Fitting a nanobody to ribosomal protein eL38

The site considered here on eL38, a protein of the eukaryotic large ribosomal subunit, mixes greasy leucines with long, positively charged lysines and arginines and a few acidic groups. That poses a chemical problem: a binder gains by covering the hydrocarbon, but pays for any charge it strips of water and leaves without a partner.

The target sequence: MPKQIQEIKDFLLTARRADAKSVKIKKNKDNVKFKVRCSRYLYTLVINDNEKADKLRQSLPPGLQVKDLKKSD

The starting nanobody, 121 residues long: EVQLVESGGGLVQAGGSLRLSCAASGFIISKYALDWYRQAPGKQRVVVASIRSNDDPHYSNSVKGRFTISRDNAKNTVYLQMNSLKPEDTAVYYCAAFYIEDSPLYLIRYWGQGTQVTVSS

Modelled complex:
Amino acid sequence: MPKQIQEIKDFLLTARRADAKSVKIKKNKDNVKFKVRCSRYLYTLVINDNEKADKLRQSLPPGLQVKDLKKSD
Amino acid sequence: EVQLVESGGGLVQAGGSLRLSCAASGFIISKYALDWYRQAPGKQRVVVASIRSNDDPHYSNSVKGRFTISRDNAKNTVYLQMNSLKPEDTAVYYCAAFYIEDSPLYLIRYWGQGTQVTVSS
Repeated sequence: MPKQIQEIKDFLLTARRADAKSVKIKKNKDNVKFKVRCSRYLYTLVINDNEKADKLRQSLPPGLQVKDLKKSD
Repeated sequence: EVQLVESGGGLVQAGGSLRLSCAASGFIISKYALDWYRQAPGKQRVVVASIRSNDDPHYSNSVKGRFTISRDNAKNTVYLQMNSLKPEDTAVYYCAAFYIEDSPLYLIRYWGQGTQVTVSS
């Protein structure tokens, strides 16, 4: 079962963990999904506000592999 | 004035142990996420251990089982216990503190100056 994170701050804390491996970002029509892969779980945050999504992307730790998935129309 | 000051680095033989300390001043570590990073010569700085404000530790695969991160809120200090050291662990080790303010979203991050760890064969 994937784990859903509800707050941006918890996602950022998770993405900064020593066992965080990569982040995938998918922009959908009505939201942006951020997924961080750690050793045990895949953690997902759903953001409906594009401005907040842009700020979150800018706040990801340097050196963490970030993959943008295909655009959604 | 905010400072993070690392200590406890040095030269140690392979298989040995060191305990790094990172003393914080100017802020209270209890509400911060705390990390240890290392940077080997010619390499990128990488996180090896992290501990969240709820004392939930995480480790990179390269150090899991050998290193232990901990904090002592009364001393405002974070530690890295390093056991079974290998020459590959040779690096400058940095302490970092991270805090997220929400509404509006912004991040606070502090770095120490680093302490050298050298592991000889």

All the structures below, and every gain or loss in binding, are computational estimates rather than measurements. Residues are numbered sequentially along each chain, not by an antibody scheme. Replacements are always in the binder, and each variant is built on and compared with the best so far, the working design.

Q: In the binder's CDR3 loop, I100 rests against target K9, L12 and L13. Would I100L be a stronger or a weaker candidate?

A: Weaker, the prediction says. No reliable binding arrangement emerges, so the new contacts are unknown. Leucine matches isoleucine in size and greasiness, which suggests that shape matters here.

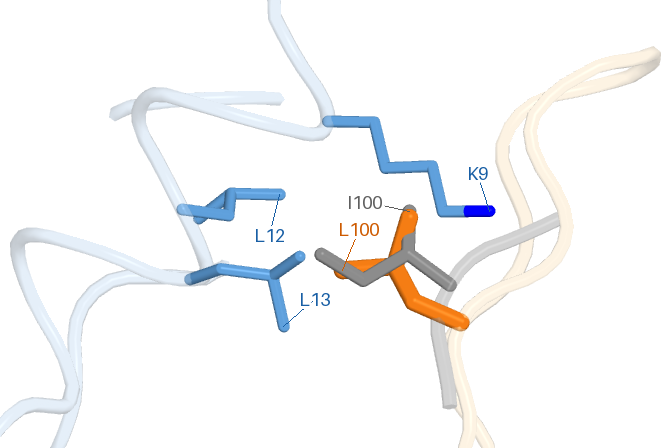
I100L beside target K9, L12 and L13, with the old side chain gray, the new one orange and target residues blue. Dashes in these pictures mark polar contacts in a single prediction; the text counts only contacts that most of the models share.

Q: In CDR2, H58 touches target R17 and D19 and hydrogen-bonds to R17. Does H58Y make a better or a worse binder?

A: A worse one, as modelled, with an uncertain placement. The longer tyrosine may be unable to reproduce histidine's hydrogen bond.

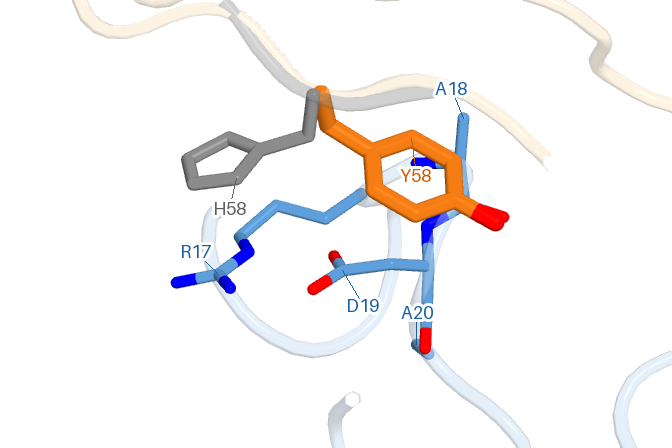
H58Y laid onto the earlier pose, near target R17 and D19.

Q: What is the verdict on H58E, which puts an acid at that same contact with target R17 and D19?

A: Unfavourable; predicted binding goes down, and the complex is poorly defined. Any attraction to R17 might be offset by repulsion from D19.

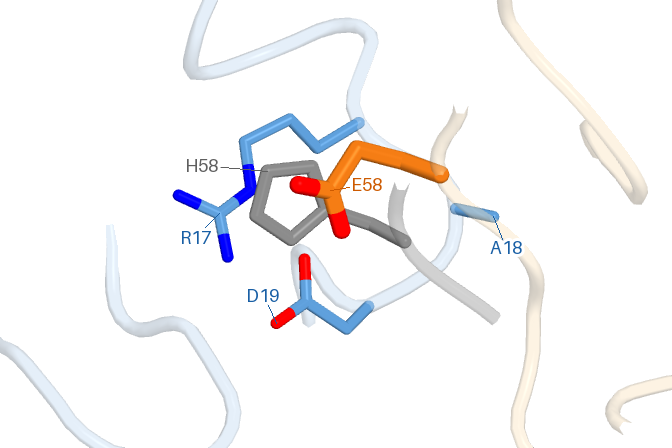
H58E beside target R17, A18 and D19.

Q: Would H58W, offering target R17 and D19 a larger ring, be stronger or weaker?

A: Weaker, by prediction, again without a dependable structure. Tryptophan may be too bulky for the spot.

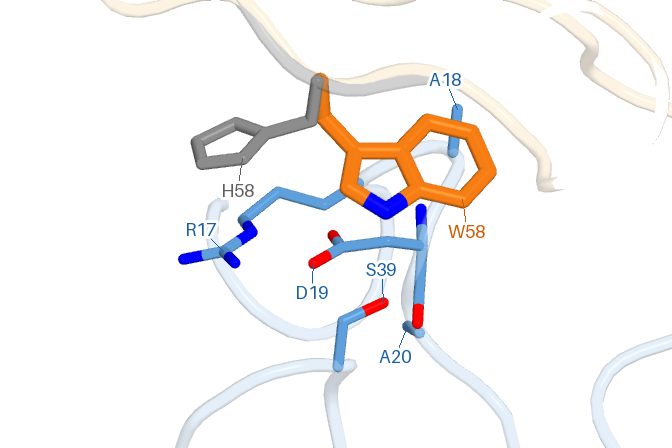
H58W laid onto the earlier pose, near target R17, D19 and S39.

Q: Binder Y59 grazes target A18 and D19, while I100 meets target K9, L12 and L13. Is Y59T/I100N better or worse?

A: It is computed to be worse, and its position is unresolved. A polar asparagine probably suits the leucines poorly, but either replacement could be responsible.

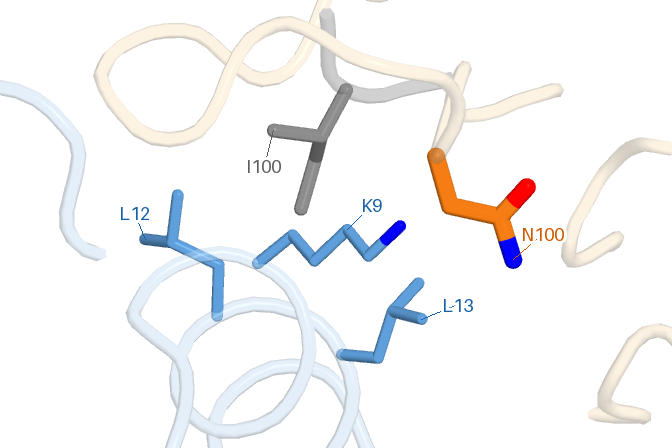
I100N beside target K9, L12 and L13.

Q: CDR2's S50 lies against target R17 and hydrogen-bonds to the backbone of target A18. How does S50L fare?

A: Unfavourably; expected binding falls, with no clear fit. Leucine removes the hydroxyl and adds bulk close to the target backbone, and both could hurt.

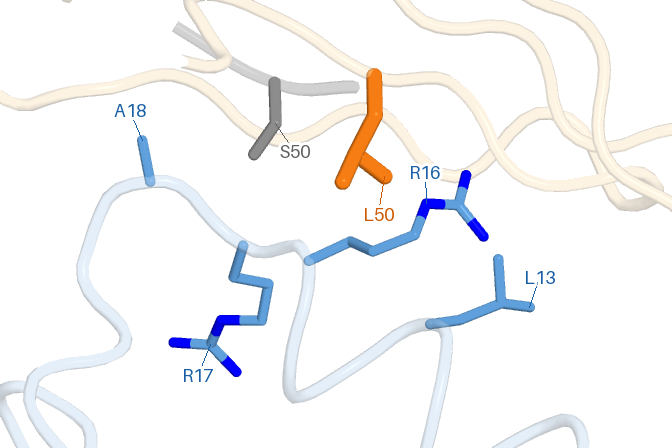
S50L beside target R16, R17 and A18.

Q: H58Y/I100V alters both the histidine at target R17 and D19 and the isoleucine at target K9, L12 and L13. Stronger or weaker?

A: Weaker in the calculation, which gives no trustworthy contacts to explain why. The starting sequence remains the working design.

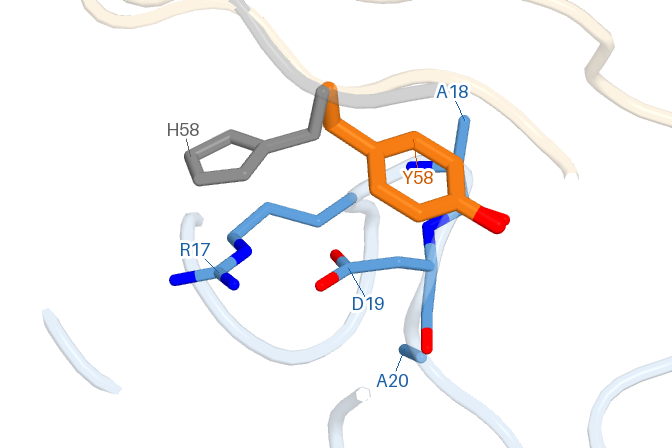
H58Y laid onto the earlier pose, with target R17, A18 and D19.

Q: Does I100V alone, shortening the side chain at target K9, L12 and L13, make a better or a worse binder?

A: A better one, as predicted, and it becomes the working design. Valine keeps K9 and L13 but gives up L12. It branches next to the backbone like isoleucine, and may fit more comfortably with one carbon fewer. This points to H58Y as the liability in the previous pair.

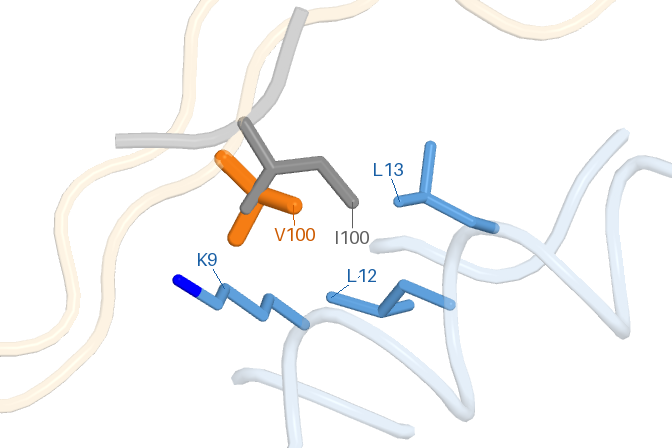
I100V beside target K9, L12 and L13.

Q: CDR3's F98 now covers target L12, L13 and R16. What is the verdict on F98Q?

A: Very unfavourable; predicted binding drops sharply, and no convincing complex forms. Glutamine is probably a poor substitute for a ring that shields two leucines and lies against an arginine.

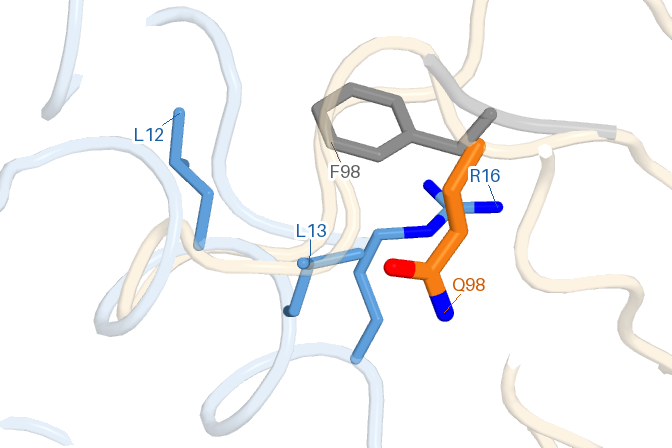
F98Q laid onto the earlier pose, near target L12, L13 and R16.

Q: CDR2's R52 only brushes target D10 and L13. Would R52Y be stronger or weaker?

A: Much stronger, the model suggests, and it is carried forward. Y52 settles against target L13. Elsewhere, binder S50 gains packing with target A18, and binder D102 hydrogen-bonds to the backbone of target K9. Removing a positive charge from an arginine-rich neighbourhood plausibly helps alongside these contacts.

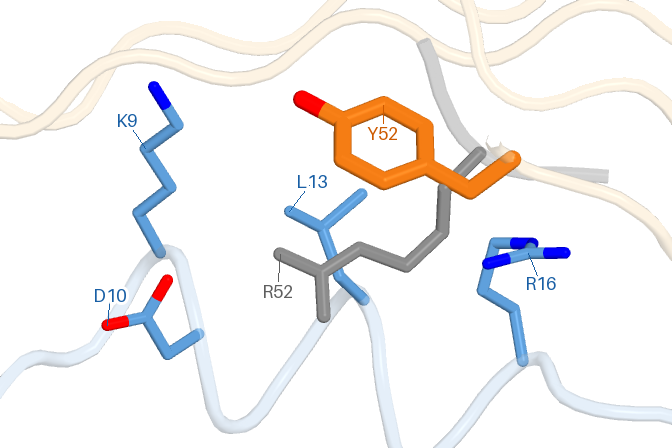
R52Y beside target K9, D10, L13 and R16.

Q: Binder S50 now nestles against target R17 and A18, still bonded to the A18 backbone. Is S50I better or worse?

A: Far worse in prediction, with no settled arrangement. As with leucine, the likely trouble is a bulky hydrocarbon where a small hydrogen-bonding group fits.

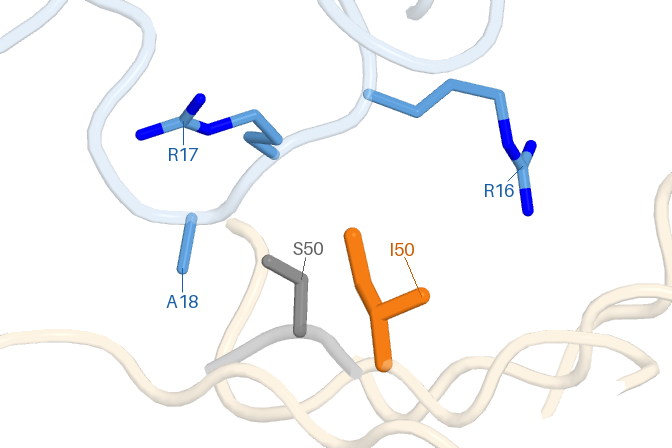
S50I beside target R16, R17 and A18.

Q: How does F98D fare, trading the ring at target L12, L13 and R16 for an acid?

A: Very unfavourably; computed binding plunges and the geometry is uncertain. Aspartate could in principle pair with R16, but that apparently cannot make up for lost cover over the leucines.

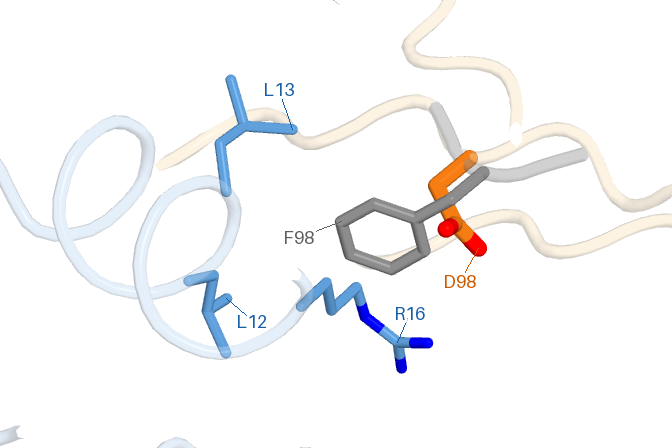
F98D beside target L12, L13 and R16.

Q: Binder Y52 leans on target L13. Would Y52F, removing only the hydroxyl, be stronger or weaker?

A: Much weaker, as modelled, and it cannot be placed reliably. A polar tip seems to matter, although Y52 shows no hydrogen bond that would explain the loss.

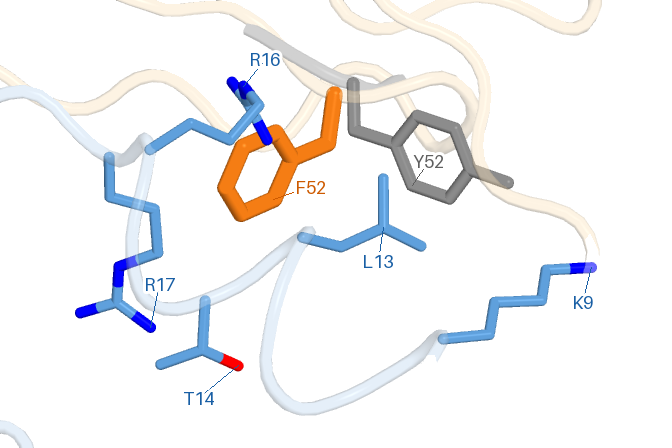
Y52F laid onto the earlier pose, near target L13, T14 and R16.

Q: CDR1's L34 scarcely reaches target R16, while H58 still touches target D19 and bonds to target R17. Is L34M/H58Y better or worse?

A: Far worse by computation, without a credible structure. H58Y has hurt before, but methionine's share is unknown.

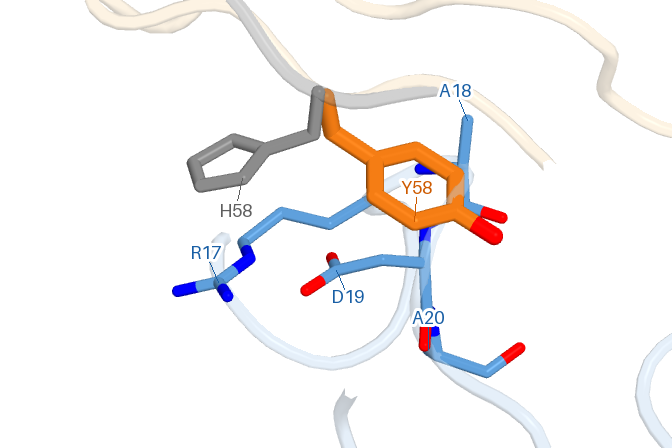
H58Y laid onto the earlier pose, beside target R17, D19 and A20.

Q: What is the verdict on Y52E/H58Y, replacing the tyrosine on target L13 and the histidine on target R17 and D19?

A: Favourable; predicted binding goes up, and both replacements join the working design. E52 forms a salt bridge with target R16. Y58 lies against R17 and D19 without histidine's hydrogen bond, and binder S50 loses its packing with target A18. The salt bridge is a plausible source of the gain, though this pair alone cannot assign credit.

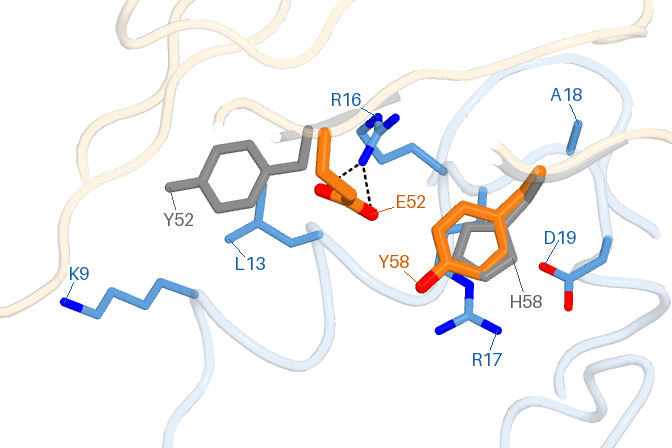
Y52E/H58Y beside target L13, R16, R17 and D19.

Q: Binder V100 contacts target K9 and L13. Would going back with V100I be stronger or weaker?

A: Weaker, by prediction. Isoleucine regains target L12, so touching more residues does not guarantee a better design. Its extra carbon may crowd the interface.

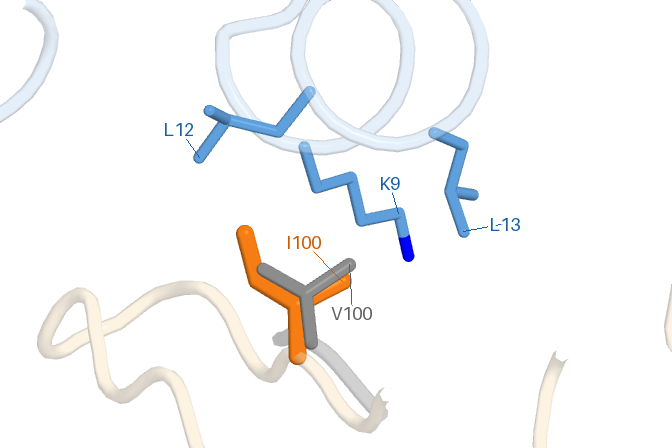
V100I beside target K9, L12 and L13.

Q: CDR2's I51 skims target R16, and Y58 rests on target R17 and D19. Is I51Q/Y58W better or worse?

A: It is expected to be far worse, and no firm placement emerges. Tryptophan may again be too large, or glutamine may unsettle the loop; the effects cannot be separated.

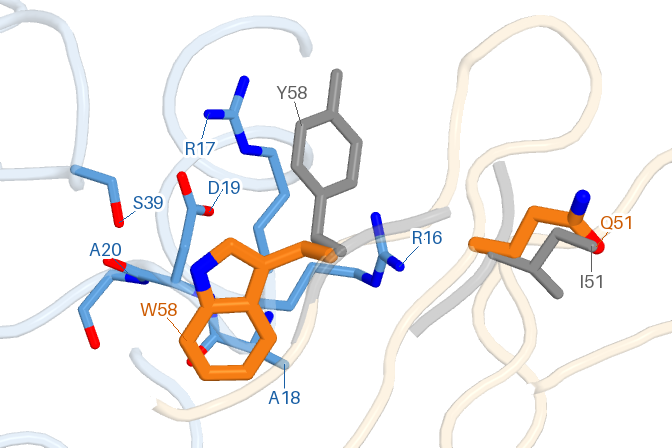
I51Q/Y58W laid onto the earlier pose, near target R16, R17 and D19.

Q: Binder E52 pairs with target R16. How does E52Y fare with Y58 in place?

A: Very unfavourably; modelled binding falls steeply. Y52 touches target D10 and L13 and hydrogen-bonds to target T14, but the binder shifts. Its K31 backbone bonds to target K9, and its A33 moves from target R16 to K9 and L13. Binder D35 loses a salt bridge with target R16, and binder Y37 leaves target P62. In this background, glutamate appears to hold the arrangement around R16 together.

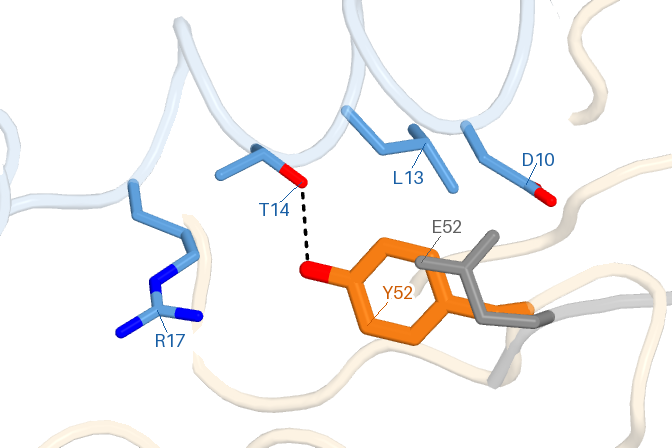
E52Y with the old binder laid onto the new pose, near target D10, L13 and T14.

Q: Binder Y58 lies on target R17 and D19, and Y59 lightly meets target A18 and D19. Would Y58E/Y59W be stronger or weaker?

A: Weaker, as computed. E58 keeps both contacts and forms a salt bridge with R17, but sits close to the negative D19, while W59 remains marginal. Repulsion may outweigh the new pairing, though tryptophan could contribute.

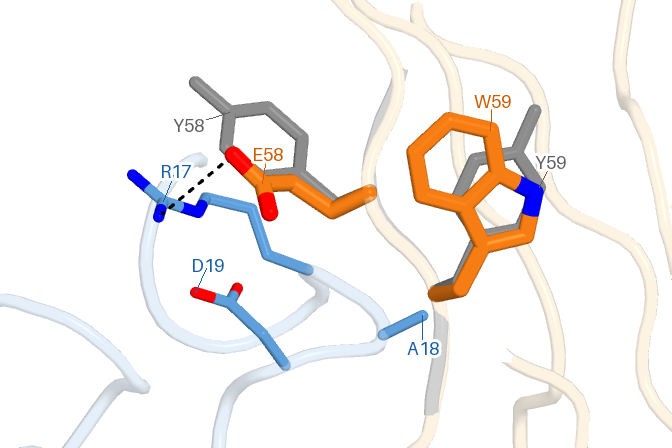
Y58E/Y59W beside target R17, A18 and D19.

The best design overall is R52E/H58Y/I100V, predicted to be far better than the start and to have a well-defined interface.

Its sequence: EVQLVESGGGLVQAGGSLRLSCAASGFIISKYALDWYRQAPGKQRVVVASIESNDDPYYSNSVKGRFTISRDNAKNTVYLQMNSLKPEDTAVYYCAAFYVEDSPLYLIRYWGQGTQVTVSS

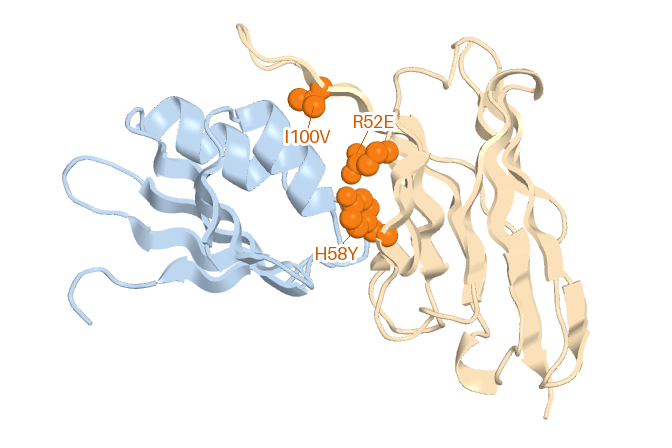
The final complex, with the target pale blue, the binder pale orange and side chains that differ from the start as orange spheres.

The predictions favour a binder that surrounds target R16, with acids at binder positions 35 and 52, a small A33, and an aromatic F98 that also covers target L12 and L13. At position 100 they prefer compact valine to isoleucine, and isoleucine to leucine. Position 50 does best as a small serine bonded to the backbone of target A18. At 58 they favour a moderate ring against target R17 and D19, with tyrosine succeeding only alongside E52.

Around this core, binder Y37 and W111 meet target P62, binder L105 meets target I8 and K55, and binder D102 and R109 bond to the backbones of target K9 and S59 respectively, though no variant tests these positions. The predictions argue against bulky hydrocarbon at 50, polar replacements at 98, arginine or phenylalanine at 52, and tryptophan or glutamate at 58. An acid seems to pay off where it reaches a target arginine without also approaching a target acid.